# Fitting a nanobody to a Thoeris anti-defense 2-like protein

Let's begin with the surface our nanobody covers: one face of a helix, the loops nearby and a little of two strands. It belongs to our target, a Thoeris anti-defense 2-like domain-containing protein from Oceanidesulfovibrio marinus.

Here is the target: METEPTLVNFEYALGALKEGCRMRRRGWNGLGQYVQMQQPTERSKMTAPYCYLHNTQGGLVPWVPSQGDLFADDWELA

And here is the starting nanobody: DVQLQASGGGSVQAGGSLRLSCVASQNLSNMLFLGWYRQVPGSQRERVALITSGQELYAGSVEGRFTISRDNAKNSIYLQMNNLKPEDSAVYYCRALRRGDYWGQGTQVTVSS

Predicted structure:
Amino acid sequence: METEPTLVNFEYALGALKEGCRMRRRGWNGLGQYVQMQQPTERSKMTAPYCYLHNTQGGLVPWVPSQGDLFADDWELA
Amino acid sequence: DVQLQASGGGSVQAGGSLRLSCVASQNLSNMLFLGWYRQVPGSQRERVALITSGQELYAGSVEGRFTISRDNAKNSIYLQMNNLKPEDSAVYYCRALRRGDYWGQGTQVTVSS
């Protein structure tokens, strides 16, 4: 009871992502997976921030959220 | 509800140091993140530092000069500010996020040349 889960909906997860936190869903099967926001630098081709997924192979790929991700309530810090 | 009480602000000469404190009304161990933000009148609040269960994140303008920390036994978070510059002058707010978004009342930091 006093150790309530830190699971949040996507509204709060997106807020944490915008702050630079790593986030994941508890329901994701892959260990070590997380999403994080990338801020562009002066050397970047992109001019706007975007989120990337750290996959189970250790790669960083663009993150494309599913509808399930957007409406999930099991987001947590990675 | 979590209530946050910020303190430790004041006036200091450039190059000086201050330590901000923020005391919570309840245990902080289950928060999504804890952080410090600052605001100059007429501007949006900006992120200064965040602390999670395993990370500390800093704004580029303060990295290497500021250190966020927490003491769960005292329900407190801290911001150690070293090598202060006039552009660090602002009202500093602590924040805690879990399933609610909680803010302290702010503490003024003024850095003179």

We number each chain sequentially, without an antibody scheme. Every structure and outcome here is computed, and none is measured.

The target's helix presents Y12, A16 and the acidic E19, with hydrophobic V8, M23 and L77 nearby. The nanobody meets this patch with all three binding loops, the CDRs, and with framework residues Y37 and R47. Each round mutates the best design so far, which we call the reference.

## Round 1: F33L/R99V

In CDR1, F33 rests on target A16 and E19; in CDR3, R99 hydrogen-bonds to the backbone of target L7. The pair is worth a look because it impairs predicted binding. No reliable pose emerges, and we can't divide the blame.

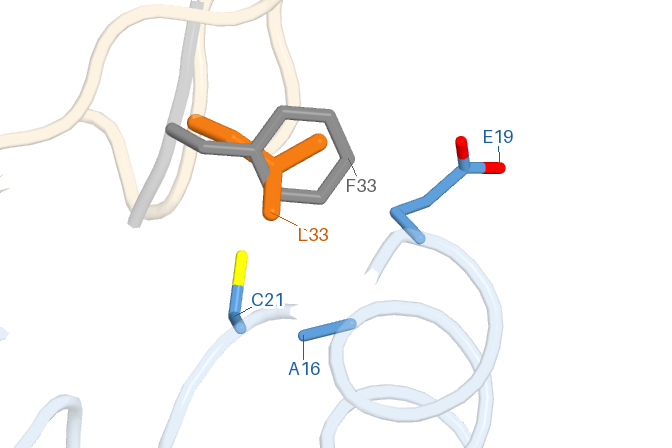
F33L near target A16, E19 and C21, with the old side chain gray, the new one orange and target residues blue. In every panel, a dashed line is a polar contact in that particular model; a bond that most other predictions lack is treated as absent in the text.

## Round 2: L50F/Q55V

In CDR2, L50 lies against target E19, while Q55 grazes target R22. Applied together, these mutations yield a looser binder in the model. A ring at 50 might crowd the site, but the pose is too uncertain to say.

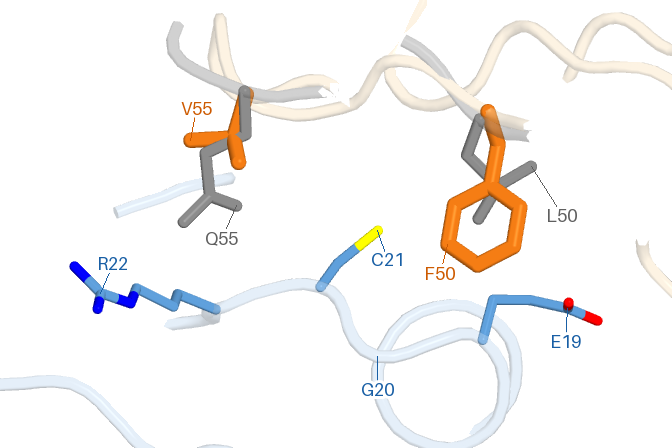
L50F/Q55V laid onto the earlier design's pose, near target E19, G20, C21 and R22.

## Round 3: L32I/F33W

In CDR1, L32 nestles among target V8, A16, M23 and L77, and F33 meets the helix. This variant's predicted binding underperforms the reference. Either new shape could fit poorly, though we have no trustworthy pose to inspect.

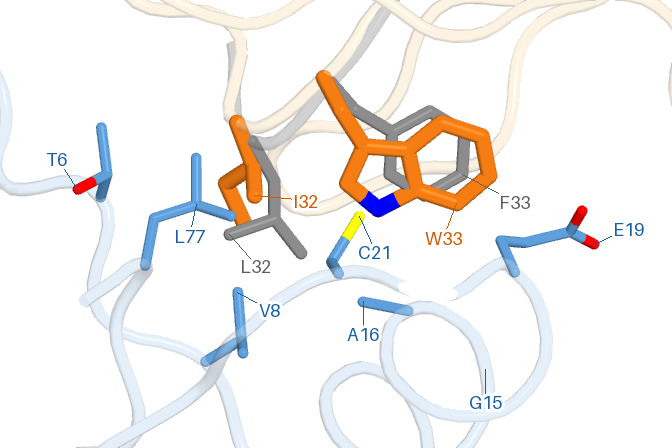
L32I/F33W laid onto the earlier design's pose, with target residues including V8, A16, E19 and L77.

## Round 4: R99N

Now R99, which bonds to the backbone of target L7, changes alone. Predicted affinity is maintained, and the reference stays. Asparagine loses that bond and only brushes target Y12, so the bond appears dispensable.

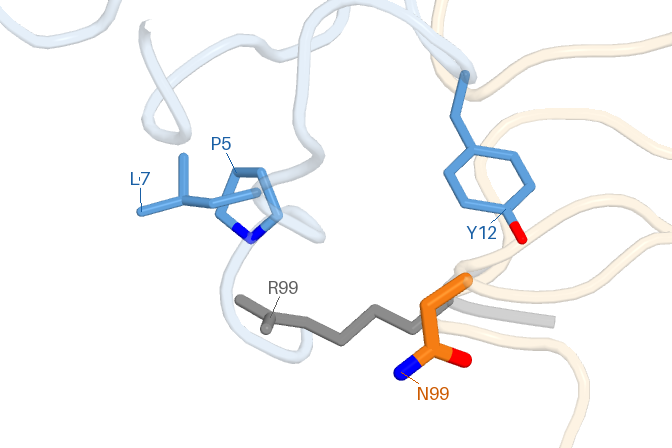
R99N near target P5, L7 and Y12.

## Round 5: L32V/R98W

L32 occupies the target's hydrophobic patch, while R98 in CDR3 skims target V8 and Y12. The variant shows poorer computed binding. It can't be placed with confidence; valine may be too short, or tryptophan too bulky.

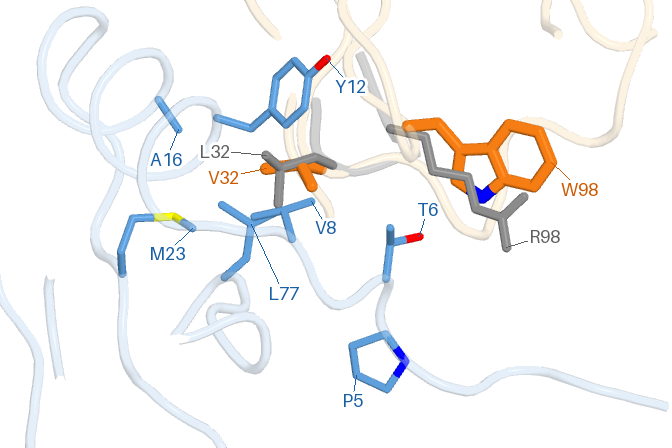
L32V/R98W with target residues including V8, Y12, A16, M23 and L77.

## Round 6: R98G

Here we remove the side chain of R98, which only skims target V8 and Y12. For predicted binding, this is strongly beneficial, and the variant becomes our reference.

Glycine keeps the same faint contacts, and the binder's L57 stops leaning on target G20, so contacts don't explain the gain. Perhaps glycine lets CDR3 bend more comfortably.

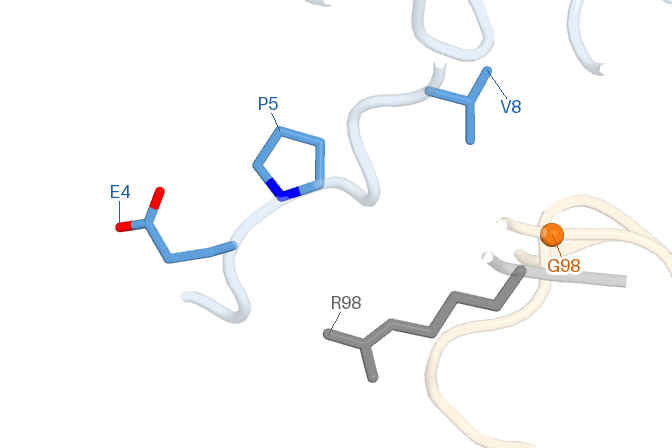
R98G near target E4, P5 and V8.

## Round 7: L97I

Next door, L97 sits against target Y12. This mutation deserves attention because it greatly impairs modelled binding. No dependable pose results. Isoleucine is as large as leucine but branches nearer the backbone, which suggests that shape matters here.

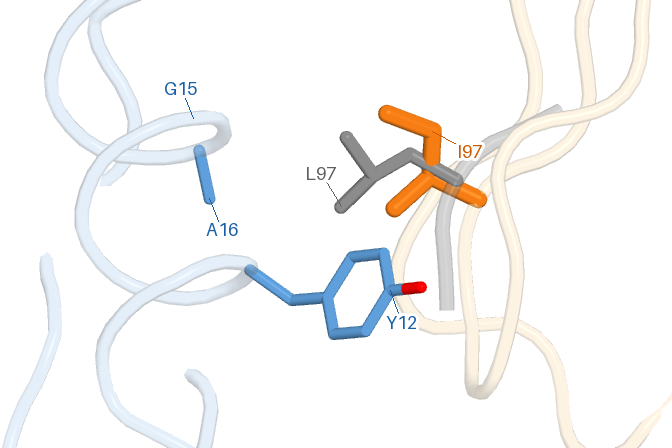
L97I near target Y12, G15 and A16.

## Round 8: G54Y/L57K

In CDR2, G54 has no lasting target contact, and L57 just grazes target E19. The variant's predicted binding outperforms the reference, so we carry both mutations forward.

Y54 now lies on target L77 and A78, and K57 hydrogen-bonds to the backbone of target E19. The binder's L97 also gains target G15. Added packing and the new bond could each help; this round doesn't separate them.

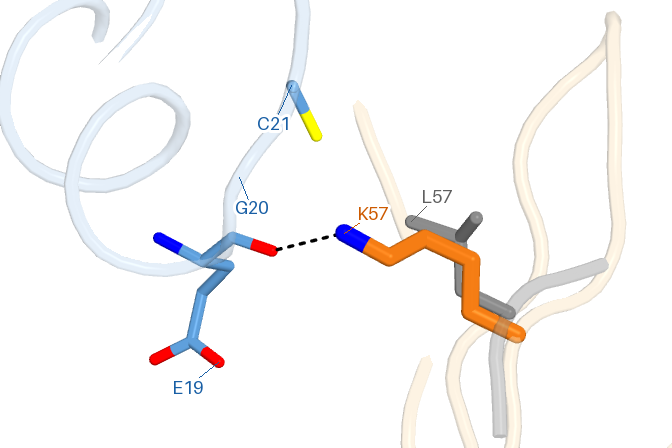
L57K near target E19, G20 and C21.

## Round 9: N30Y/T52S

N30 in CDR1 hydrogen-bonds through its backbone to target T6; T52 in CDR2 lightly touches target C21 and L77. Predicted affinity worsens. Y30 keeps the bond and S52 still brushes target L77, so the contacts offer little explanation.

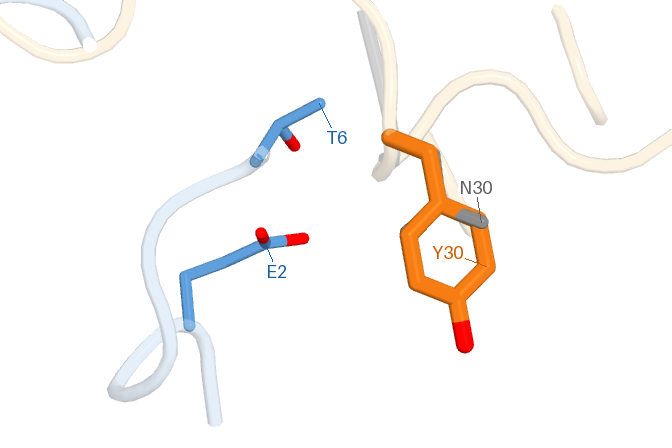
N30Y near target E2 and T6.

## Round 10: S29T

S29 in CDR1 makes glancing contact with target E2 and T6. The variant shows essentially unchanged predicted binding, and we leave it behind. Threonine grazes only target T6, and the binder's L32 loses target M23, apparently at little cost.

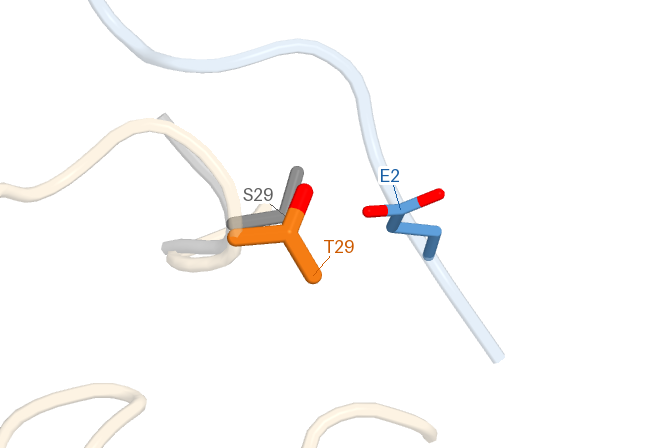
S29T near target E2.

## Round 11: N30T

We return to N30 and its hydrogen bond to target T6. For computed binding, N30T is neutral, so the reference stands. The bond survives, presumably because it uses the binder's backbone, which threonine supplies equally well.

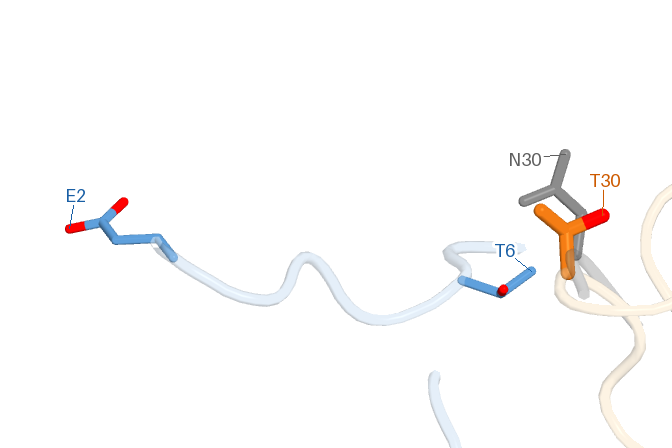
N30T near target E2 and T6.

## Round 12: T52D

T52 only just reaches target C21 and L77. Applied to this binder, T52D yields a predicted equivalent of the reference and isn't kept. Aspartate settles against target L77, and the binder's F33 gains target C21. The cost of placing a charge beside leucine may offset that packing.

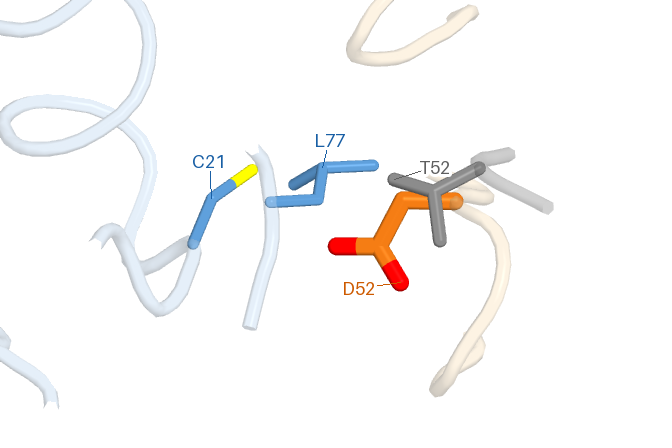
T52D near target C21 and L77.

## Round 13: L32F

In the current reference, L32 contacts target T6, V8 and M23. The variant's predicted binding falls far below the reference.

The ring adds target A16 and L77, yet three packing contacts vanish: R47 on target E19, Y54 on target A78 and L97 on target Y12. The larger side chain probably props the rest of the interface apart.

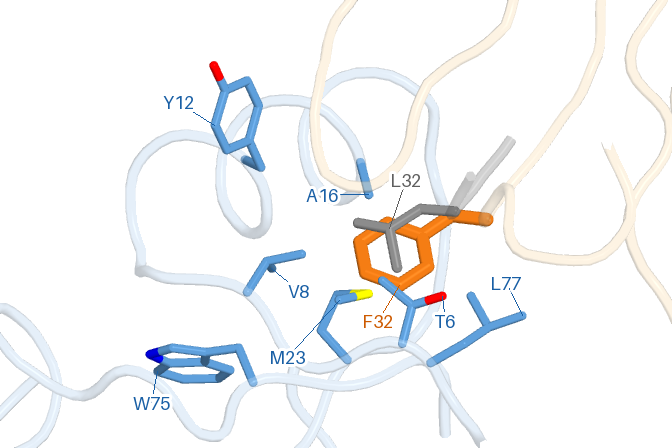
L32F with target residues including T6, V8, A16, M23 and L77.

## Round 14: L50R

Back to L50, which rests against target E19. With arginine here, predicted affinity worsens.

R50 touches target C21 and hydrogen-bonds to the backbone of target E19, while the binder's K57 loses its own bond there. It seems we swap one bond for another and give up leucine's packing, without gaining a salt bridge.

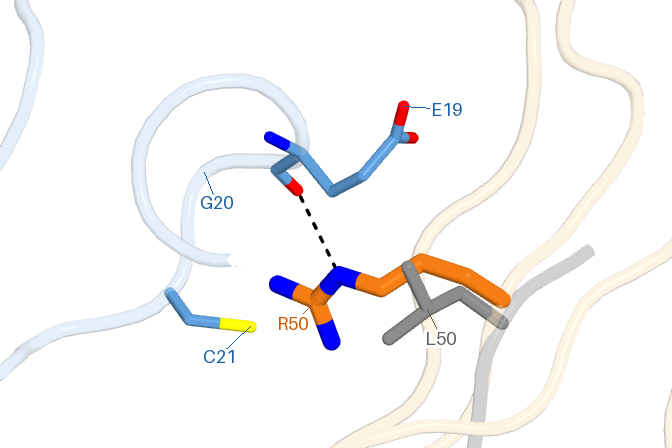
L50R near target E19, G20 and C21.

## Round 15: F33H

F33 covers target A16 and E19. The histidine variant shows far poorer modelled binding. H33 keeps target A16 but trades target E19 for C21. A smaller, more polar ring is probably a poor cover for this face of the helix.

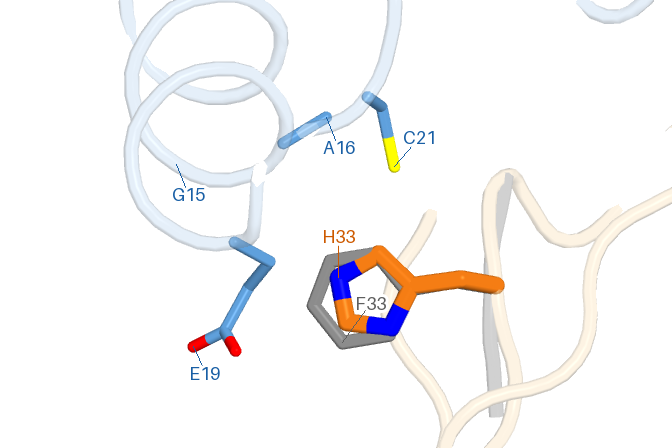
F33H near target G15, A16, E19 and C21.

## Round 16: Y54F

Y54 lies on L77 and A78 at the target's C terminus. For predicted binding, removing its hydroxyl is neutral, and we keep tyrosine. Phenylalanine holds both contacts, suggesting that the ring does the work.

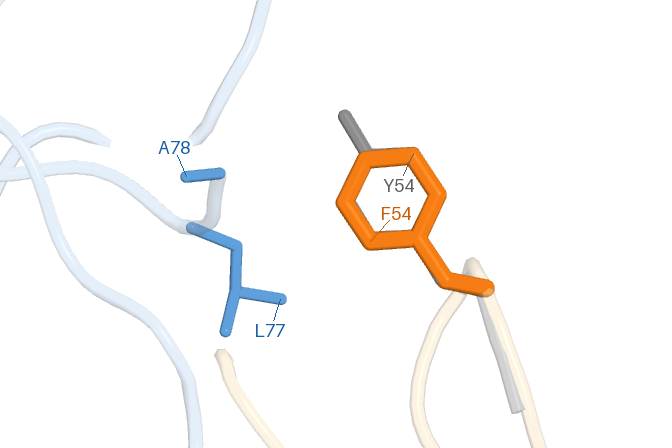
Y54F near target L77 and A78.

## Round 17: K57H/G98P

K57 bonds to the backbone of target E19, and G98 brushes target V8 and Y12. This pair is worth examining because it severely impairs predicted binding. Histidine may lack the reach, or proline may constrain the loop; without a credible pose or single mutants, we can't tell.

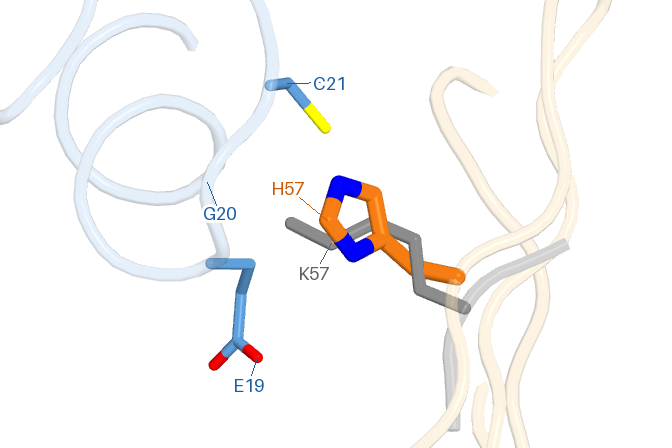
K57H near target E19, G20 and C21.

## Round 18: Y54V

Again we take Y54, with its ring on target L77 and A78. Valine here yields a binder expected to be looser. It makes no stable target contact, probably because it is too short. That fits with phenylalanine standing in for tyrosine.

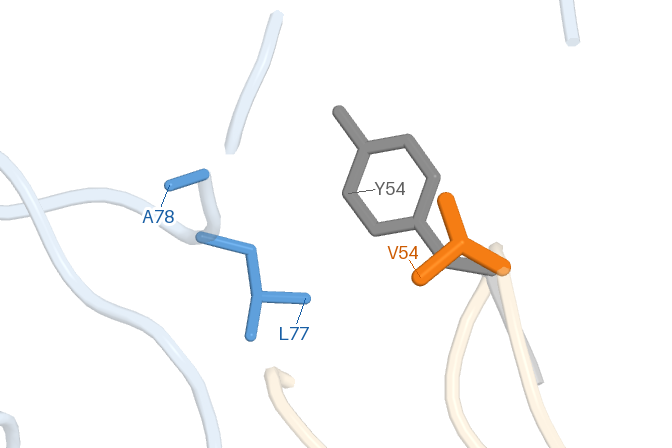
Y54V near target L77 and A78.

## Round 19: L50N

L50, lying against target E19, now becomes a polar residue of similar size. The variant's computed binding underperforms the reference.

Asparagine hardly reaches target E19, which also loses its packing with the binder's R47 and its bond from K57. Given the arginine result too, leucine seems to help organize this cluster.

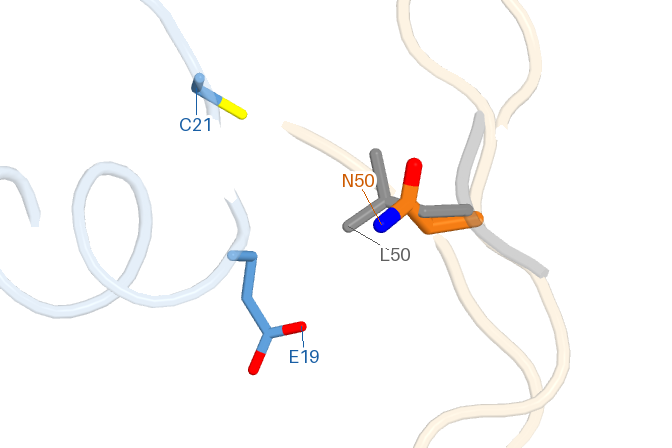
L50N near target E19 and C21.

## What this target wants

The best design carries G54Y/L57K/R98G. It is predicted to bind far better than the start, with moderate confidence in its modelled interface.

Here is its sequence: DVQLQASGGGSVQAGGSLRLSCVASQNLSNMLFLGWYRQVPGSQRERVALITSYQEKYAGSVEGRFTISRDNAKNSIYLQMNNLKPEDSAVYYCRALGRGDYWGQGTQVTVSS

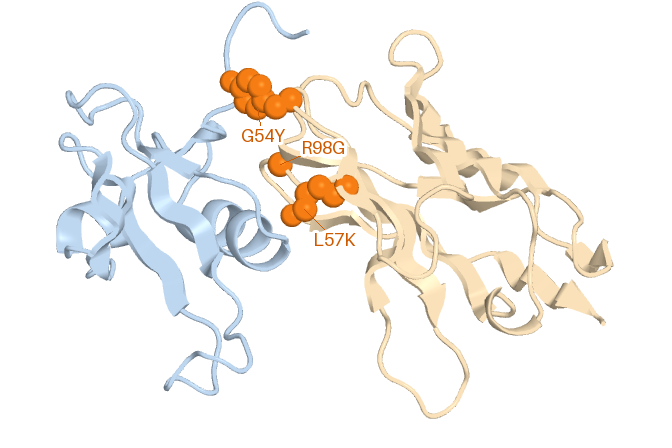
The whole final complex, with the target pale blue, the binder pale orange and side chains that differ from the start as orange spheres.

So what do the predictions favor? First, surround target E19. The binder's R47 and R95 form salt bridges with it, Y37 adds a hydrogen bond and K57 reaches its backbone, though we never test these individually. Nonpolar F33 and L50 complete the enclosure.

Second, match the shape of the nonpolar surface. The predictions favor leucine at 32 against target V8, leucine at 97 against target Y12, and an aromatic ring at 54 over target L77 and A78. They also prefer glycine to arginine at 98, possibly for its flexibility. Binder positions 29, 30, 52 and 99 each tolerate the polar replacement tried alone.

Finally, they advise against extra bulk at 32, branching near the backbone at 97, a short side chain at 54, and polar replacements at 33 or 50, even when these bring new contacts.